The surface this nanobody covered was mostly helical, with loops at its edges and a mix of hydrophobic, polar and charged side chains. It belonged to a DUF4219 domain-containing protein from the rust fungus Austropuccinia psidii MF-1, and the sequence used may be just one domain of that protein. Every structure and every change in binding described here was computed, and none was measured.

Target sequence: MNDKSLDIKDISTIPILDGTNYGHWRMRMKIHLRLRHLLEVCEKSIASDTSTNAANKWTKASFEAINLITTRITERVFREVINSEKIQNRRKLWSKIAEQYSSK

Starting nanobody: QVQLVETGGGLVQAGGSLRLSCVASGGIESLPSSGWFRQAPGKERDFVAGIVDGLREIYYQDSVKGRFTISRDNAKNTVYLQMNSLKPEDTAVYYCKALVAPSDPDGRFIDVWGRGTLVTVSS

A model of the two together, with the target as the first chain:
Amino acid sequence: MNDKSLDIKDISTIPILDGTNYGHWRMRMKIHLRLRHLLEVCEKSIASDTSTNAANKWTKASFEAINLITTRITERVFREVINSEKIQNRRKLWSKIAEQYSSK
Amino acid sequence: QVQLVETGGGLVQAGGSLRLSCVASGGIESLPSSGWFRQAPGKERDFVAGIVDGLREIYYQDSVKGRFTISRDNAKNTVYLQMNSLKPEDTAVYYCKALVAPSDPDGRFIDVWGRGTLVTVSS
Repeated sequence: MNDKSLDIKDISTIPILDGTNYGHWRMRMKIHLRLRHLLEVCEKSIASDTSTNAANKWTKASFEAINLITTRITERVFREVINSEKIQNRRKLWSKIAEQYSSK
Repeated sequence: QVQLVETGGGLVQAGGSLRLSCVASGGIESLPSSGWFRQAPGKERDFVAGIVDGLREIYYQDSVKGRFTISRDNAKNTVYLQMNSLKPEDTAVYYCKALVAPSDPDGRFIDVWGRGTLVTVSS
């Protein structure tokens, strides 16, 4: 069959996290974050000696990563992860989703 | 349906200030992420500032840090960009972007863009 024309950056290939599918969601989300060079900002802190240009890229990537993750979860999941207290940043969003949904 | 409308653009002298507003309307359940982008003549649209509900980190491109401030009023579904110490290089059409959850039973977020407001900074 014709399996061509697949856009590897098409975010619709990431399922929406609803509390029952974390493993599938995480696998697809990591692939898409990696393809966009956004996975590092989800897992690491910025280095203290980063140049101005690299810091700007880090900032843009951090905002992009949050938005990508958020578009593939429900409002209920977003509220459950964030609503108890303000969290510091995108790494905490990424890790908190894992903490709350990985055993499902 | 959800709409974003920007206001506050105009002509201003270098060193001056403007405050942009972006009002979101149309049955919004929540608005977790908002940002400003700008497009100078002949260039691609570029990120300026972003704010995410529930996160303490606020995002600014380096060229605007200390001069621009993003803020929001959740009761009014409005995002602001206060622009101080404006430079001719800041001349651009400024666009508001937001992730919104409309009053939709699916509980999903959608990306919405405003139409833009022109800021011209003369030397």

Residues are numbered sequentially along each chain, not by an antibody scheme. Each trial made one mutation in the current lead, the best design up to that point, which at first was the starting nanobody.

## Trial 1: Gly54→Gln

Gly54→Gln, in the binder's CDR2 loop, was predicted to be neutral. The glycine had made a backbone hydrogen bond with the target's Ile87, whereas glutamine lay against Phe78 and Ile82. Meanwhile, Pro105 in CDR3 gained backbone hydrogen bonds with the target's Glu75 and Arg76. Gains and losses may have cancelled, and the lead was unchanged.

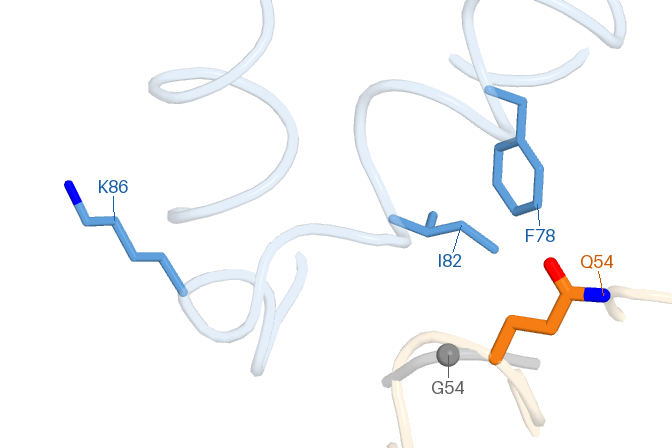
Gly54→Gln with the target's Phe78, Ile82 and Lys86, showing the old side chain in gray, the new one in orange and target residues in blue. Throughout, dashed lines are the polar contacts of just the one model drawn; a bond that most other predictions lack is treated as absent in the text.

## Trial 2: Leu99→Gln

In CDR3, Leu99→Gln was also predicted to be neutral. Leucine had rested against the target's Asn67, Thr70 and Thr71. Glutamine stayed against Asn67 and hydrogen-bonded to its backbone and to Thr70, so this polar patch seemed to accept either packing or hydrogen bonding. Elsewhere, the binder's Asp106 gained a salt bridge to the target's Arg76, while its Glu57 lost one to Arg90. Leucine stayed.

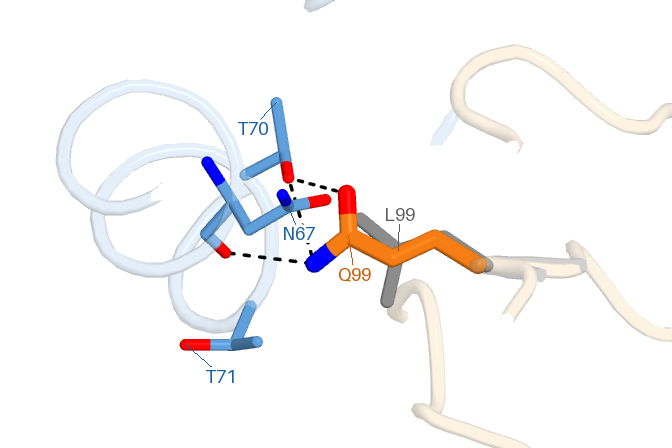
Leu99→Gln with the target's Asn67, Thr70 and Thr71.

## Trial 3: Gly35→Leu

The prediction for Gly35→Leu, in CDR1, was strongly deleterious. Glycine had only grazed the target's Phe63, and with leucine the complex could not be modelled reliably. The aromatic ring probably needed the space that glycine left empty, so even a hydrophobic side chain would have been in the way.

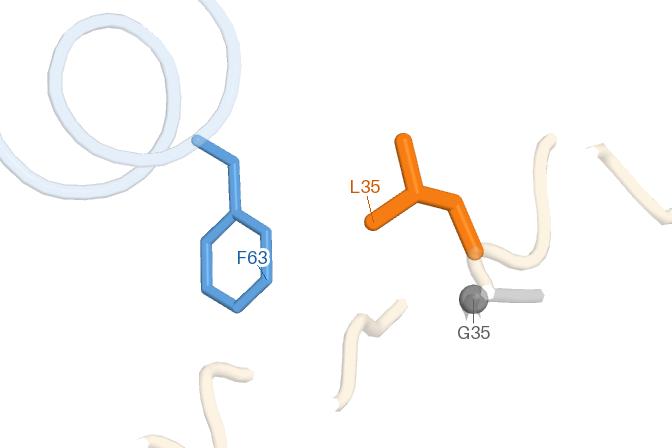
Gly35→Leu with the target's Phe63.

## Trial 4: Gly50→Glu

Gly50→Glu, in CDR2, was predicted to be strongly deleterious. This glycine also sat at the very edge of contact with the target's Phe63. No dependable binding arrangement emerged for the mutant, leaving no new contacts to inspect. Glutamate's bulk, its charge or both could have been unwelcome beside the ring.

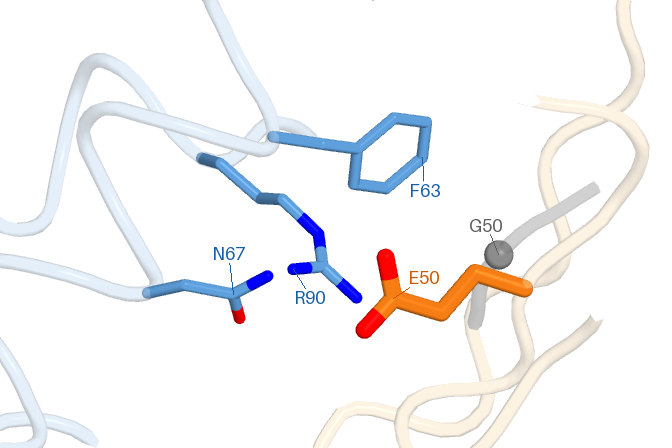
Gly50→Glu with the target's Phe63, Asn67 and Arg90.

## Trial 5: Gly50→Asn

At the same position, Gly50→Asn was likewise predicted to be strongly deleterious, and the nanobody's placement was again uncertain. Asparagine is shorter than glutamate and uncharged, so charge alone could not account for both results. Limited room beside the target's Phe63 would fit both, though only polar replacements were tried. Gly50 was retained.

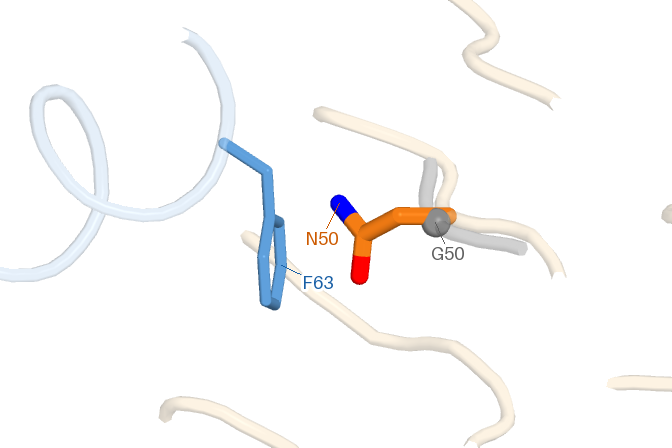
Gly50→Asn with the target's Phe63.

## Trial 6: Ser34→Asp

Ser34→Asp, in CDR1, came out neutral in the prediction. Serine and aspartate alike only brushed the target's Phe63, and the Glu57 salt bridge to the target's Arg90 disappeared. Neighboring side chains in a strand point in opposite directions, which may explain why binder position 34 tolerated a change when position 35 had not. The mutation was not kept.

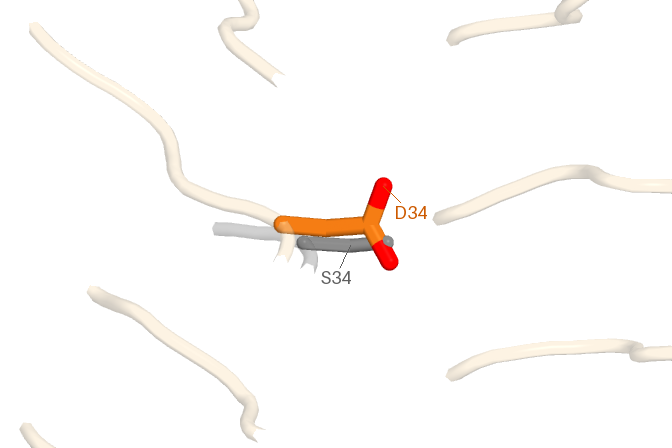
Ser34→Asp, with no target residue close enough to be drawn.

## Trial 7: Leu99→Asn

Leu99→Asn was predicted to be deleterious. Where leucine had nestled against the target's Asn67, Thr70 and Thr71, asparagine made only glancing contact with Asn67 and Thr71. The binder's Leu55 also came away from the target's Ile66, and Glu57 from Arg90.

Since glutamine had been tolerated, polarity alone was an unlikely cause. One methylene shorter, asparagine probably could neither reach glutamine's hydrogen-bond partners nor match leucine's packing.

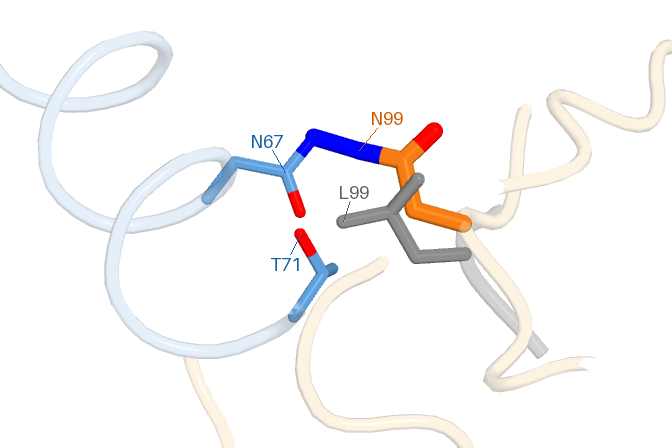
Leu99→Asn with the target's Asn67 and Thr71, the old binder laid onto the new pose.

## Trial 8: Ala101→Arg

A neutral outcome was predicted for Ala101→Arg in CDR3. Alanine had touched the target's Glu75, and arginine kept that contact while adding a salt bridge. The binder's Glu57 again lost its bridge to Arg90. Exposed ion pairs often yield little, because both partners must give up favorable contact with water, and that may have applied here. Alanine remained.

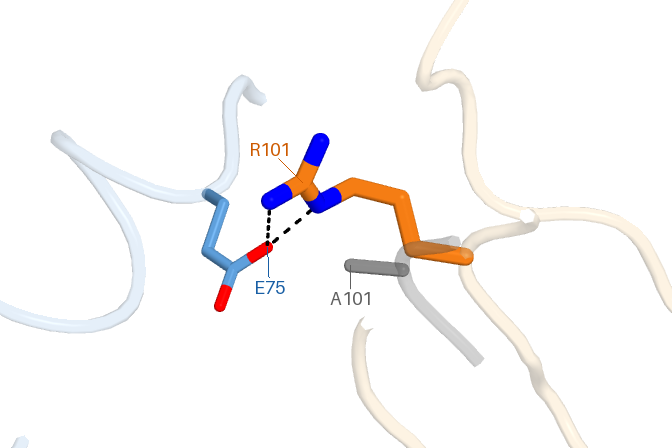
Ala101→Arg with the target's Glu75.

## Trial 9: Leu55→Val

Shortening a CDR2 side chain with Leu55→Val was predicted to be neutral. Valine met the same target residues as leucine, namely Ile66, Ile87 and Asn89, although the binder's Tyr59 lost touch with Ile66. A smaller hydrophobic group apparently served about as well, and the lead kept leucine.

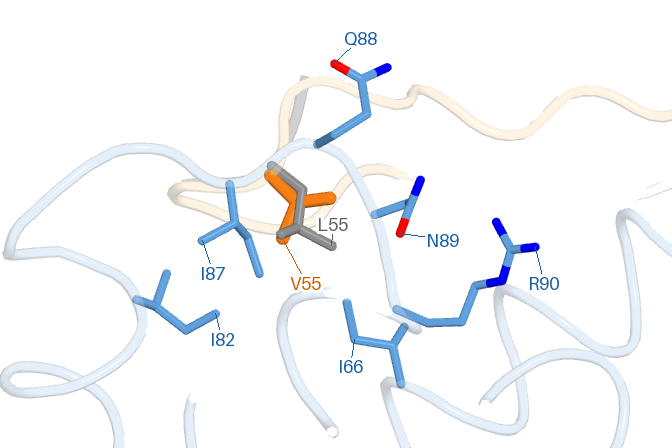
Leu55→Val with the target's Ile66, Ile82, Ile87, Gln88, Asn89 and Arg90.

## Trial 10: Asp111→Asn

Asp111→Asn removed a negative charge from CDR3 and was predicted to be neutral. Aspartate had no consistent partner on the target, and asparagine only skimmed Asn67 and Thr71. The position seemed too peripheral for its charge to matter, and the starting nanobody remained the current lead.

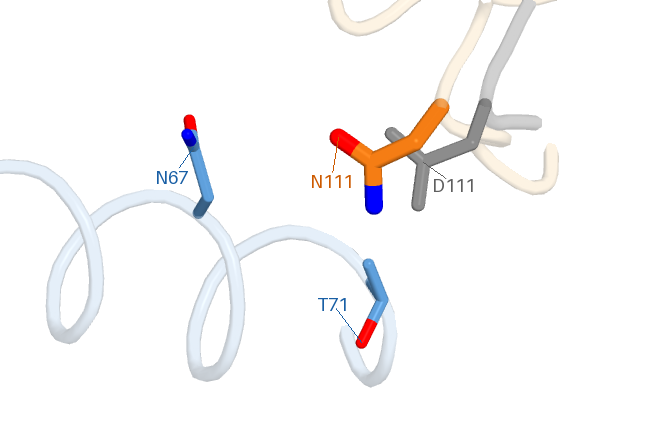
Asp111→Asn with the target's Asn67 and Thr71.

## Trial 11: Ser33→Val

Ser33→Val, in CDR1, was predicted to be beneficial. Serine had hydrogen-bonded to the target's Asn67. Valine gave up that bond and settled against Phe63 and Thr70. Its compact, branched side chain probably covered the aromatic ring and the threonine's methyl group well enough to outweigh the lost polar contact. The Val33 design became the current lead.

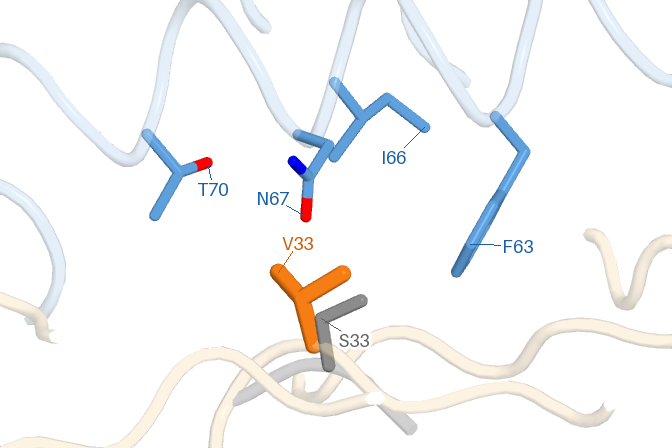
Ser33→Val with the target's Phe63, Ile66, Asn67 and Thr70.

## Trial 12: Val52→Leu

Made in the Val33 lead, the CDR2 mutation Val52→Leu was predicted to be deleterious. Valine had lain against the target's Phe63 and Ile66, while leucine kept Ile66 but exchanged Phe63 for Phe78. Nearby, the binder's Leu55 gained contact with the target's Leu93 and Lys96, but Arg56 lost Gln88 and Glu57 lost Arg90. The longer side chain may have shifted the loop and spoiled the fit around Phe63. Valine stayed.

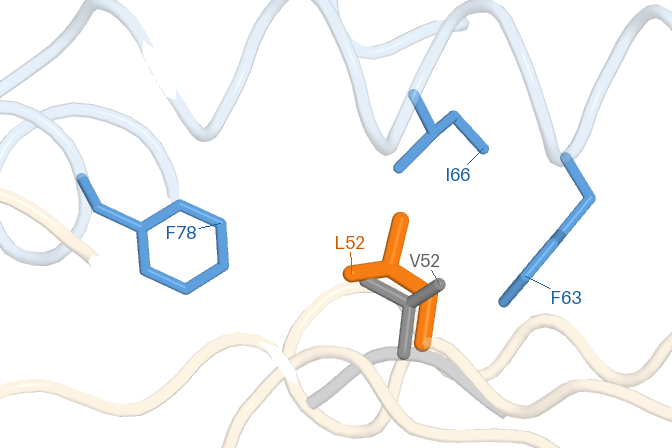
Val52→Leu with the target's Phe63, Ile66 and Phe78.

## Trial 13: Arg108→Ile

For Arg108→Ile, in CDR3, the predicted effect was beneficial. Arginine had leaned on the target's Ile16, but its positive charge lay close to that of the target's Arg72. Isoleucine preserved the Ile16 contact without the like-charge pairing, and that relief was a plausible source of the gain.

Other contacts shifted too. The binder's Val33 exchanged the target's Thr70 for Ile66, Leu55 reached Lys96 and Pro102 reached Glu75, while Phe109 lost Thr74 and Glu57 lost Arg90. The design carrying both Val33 and Ile108 became the current lead.

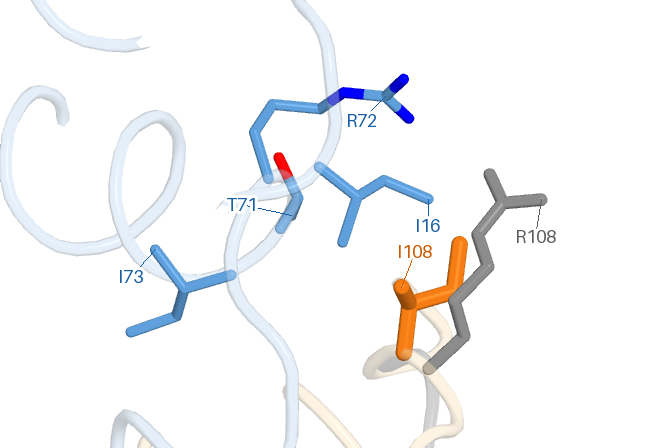
Arg108→Ile with the target's Ile16, Thr71, Arg72 and Ile73.

## Trial 14: Gly107→Asp

Next door in CDR3, Gly107→Asp was predicted to be deleterious. Glycine had formed a backbone hydrogen bond with the target's Glu75. Aspartate lost it and made only faint contact with Thr74 and Glu75, amid some reshuffling of other contacts. The bond may have depended on a backbone shape that glycine adopts easily, and a negative charge near Glu75 could have added to the cost. Glycine was kept.

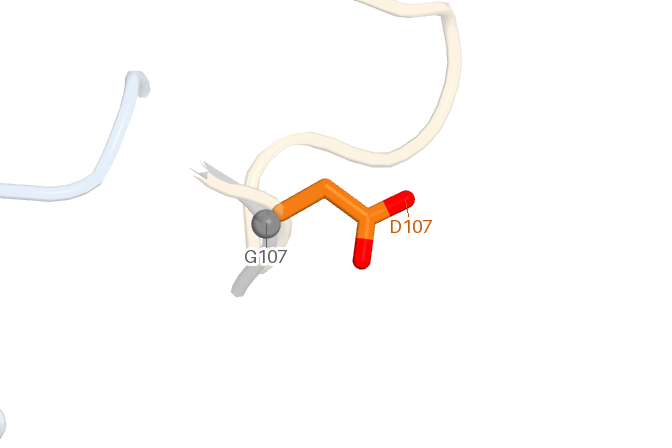
Gly107→Asp, with no target residue close enough to be drawn.

## Trial 15: Val33→Trp

Val33→Trp was predicted to be strongly deleterious. Tryptophan retained valine's contacts with the target's Phe63 and Ile66 and added Asn67. However, the binder's Lys97 lost a hydrogen bond to Asn67, which Asp111 took up instead, and Leu99 came away from Thr71. The large indole probably crowded its neighbors. Taken with serine and valine, this suggested a site suited to a hydrophobic group of modest size, and Val33 stayed.

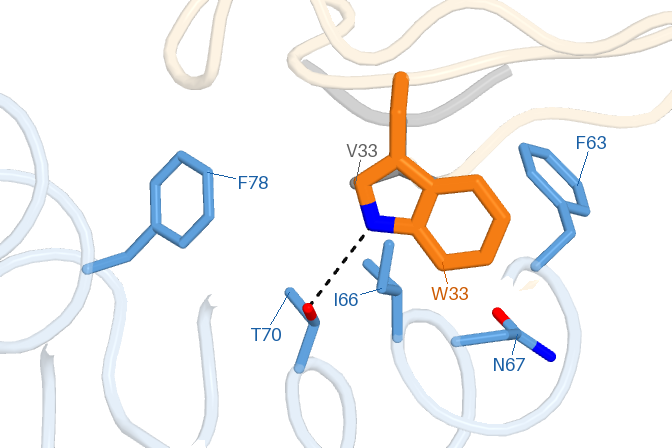
Val33→Trp with the target's Phe63, Ile66, Asn67, Thr70 and Phe78.

## Trial 16: Asp106→Pro

The CDR3 mutation Asp106→Pro was predicted to be neutral. In the current lead, aspartate formed a salt bridge with the target's Arg76, whereas proline found no lasting partner. The binder's Pro102 and Pro105 also lost interactions with the target's Glu75, and Val33 lost Ile66. The contacts did not explain why these losses cost so little. The lead was unchanged.

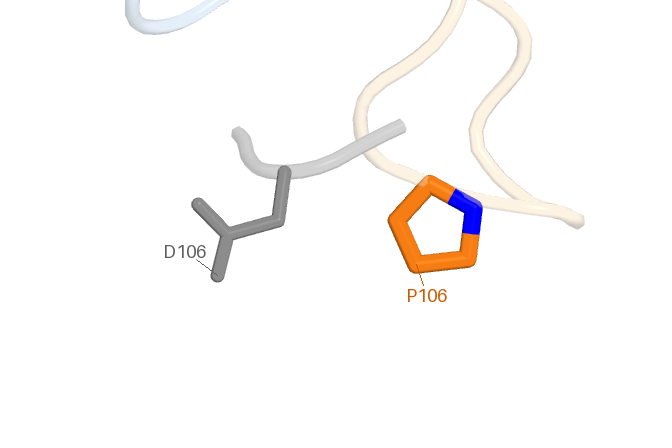
Asp106→Pro, with the old binder laid onto the new pose and no target residue close enough to be drawn.

## Trial 17: Glu29→Tyr

Glu29→Tyr, in CDR1, gave a neutral prediction. The glutamate had sat near the like-charged Glu75 of the target in the starting model, but had no persistent contact in the current lead. Tyrosine made none either, so there was presumably little to gain or lose, and it was not adopted.

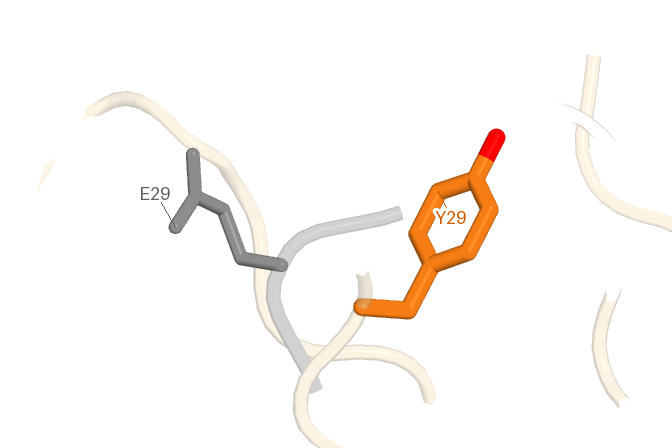
Glu29→Tyr, with no target residue close enough to be drawn.

## What the predictions favored

The best design overall carried Ser33→Val and Arg108→Ile. It was predicted to bind far better than the starting nanobody, with moderate confidence in the modelled interface.

Final nanobody: QVQLVETGGGLVQAGGSLRLSCVASGGIESLPVSGWFRQAPGKERDFVAGIVDGLREIYYQDSVKGRFTISRDNAKNTVYLQMNSLKPEDTAVYYCKALVAPSDPDGIFIDVWGRGTLVTVSS

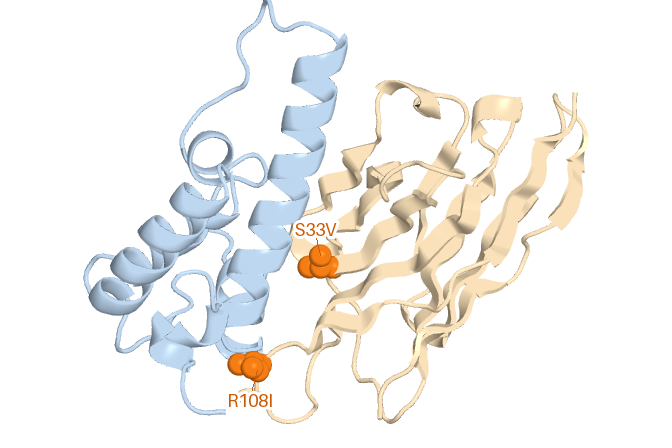
The whole final complex, with the target in pale blue, the binder in pale orange and the side chains that differ from the start as orange spheres.

The predictions favored a close hydrophobic fit around the target's Phe63 and Ile66, supplied by the binder's Val33 and Val52, framework residues Phe37 and Phe47, and Tyr59. Size mattered here. Valine was preferred at binder positions 33 and 52, and glycine at 35 and 50, while every larger replacement tried at those sites was predicted to be deleterious. Beyond this center, the binder's Pro32 and Phe109 covered the target's Phe78, and Leu55 met Ile82, Leu93 and Lys96.

In CDR3, the models favored a side chain at position 99 able to engage the target's Asn67 and Thr70, such as leucine or glutamine, with Lys97 hydrogen-bonding to Asn67. They also favored glycine at 107 for its backbone bond to Glu75, and an uncharged, hydrophobic residue at 108 against Ile16. Peripheral salt bridges came and went without tracking the outcome. Overall, the predictions favored compact nonpolar side chains that fit the available space, and disfavored bulk beside the target's Phe63, positive charge near its Arg72 and aspartate in place of the glycine that bonded to its Glu75.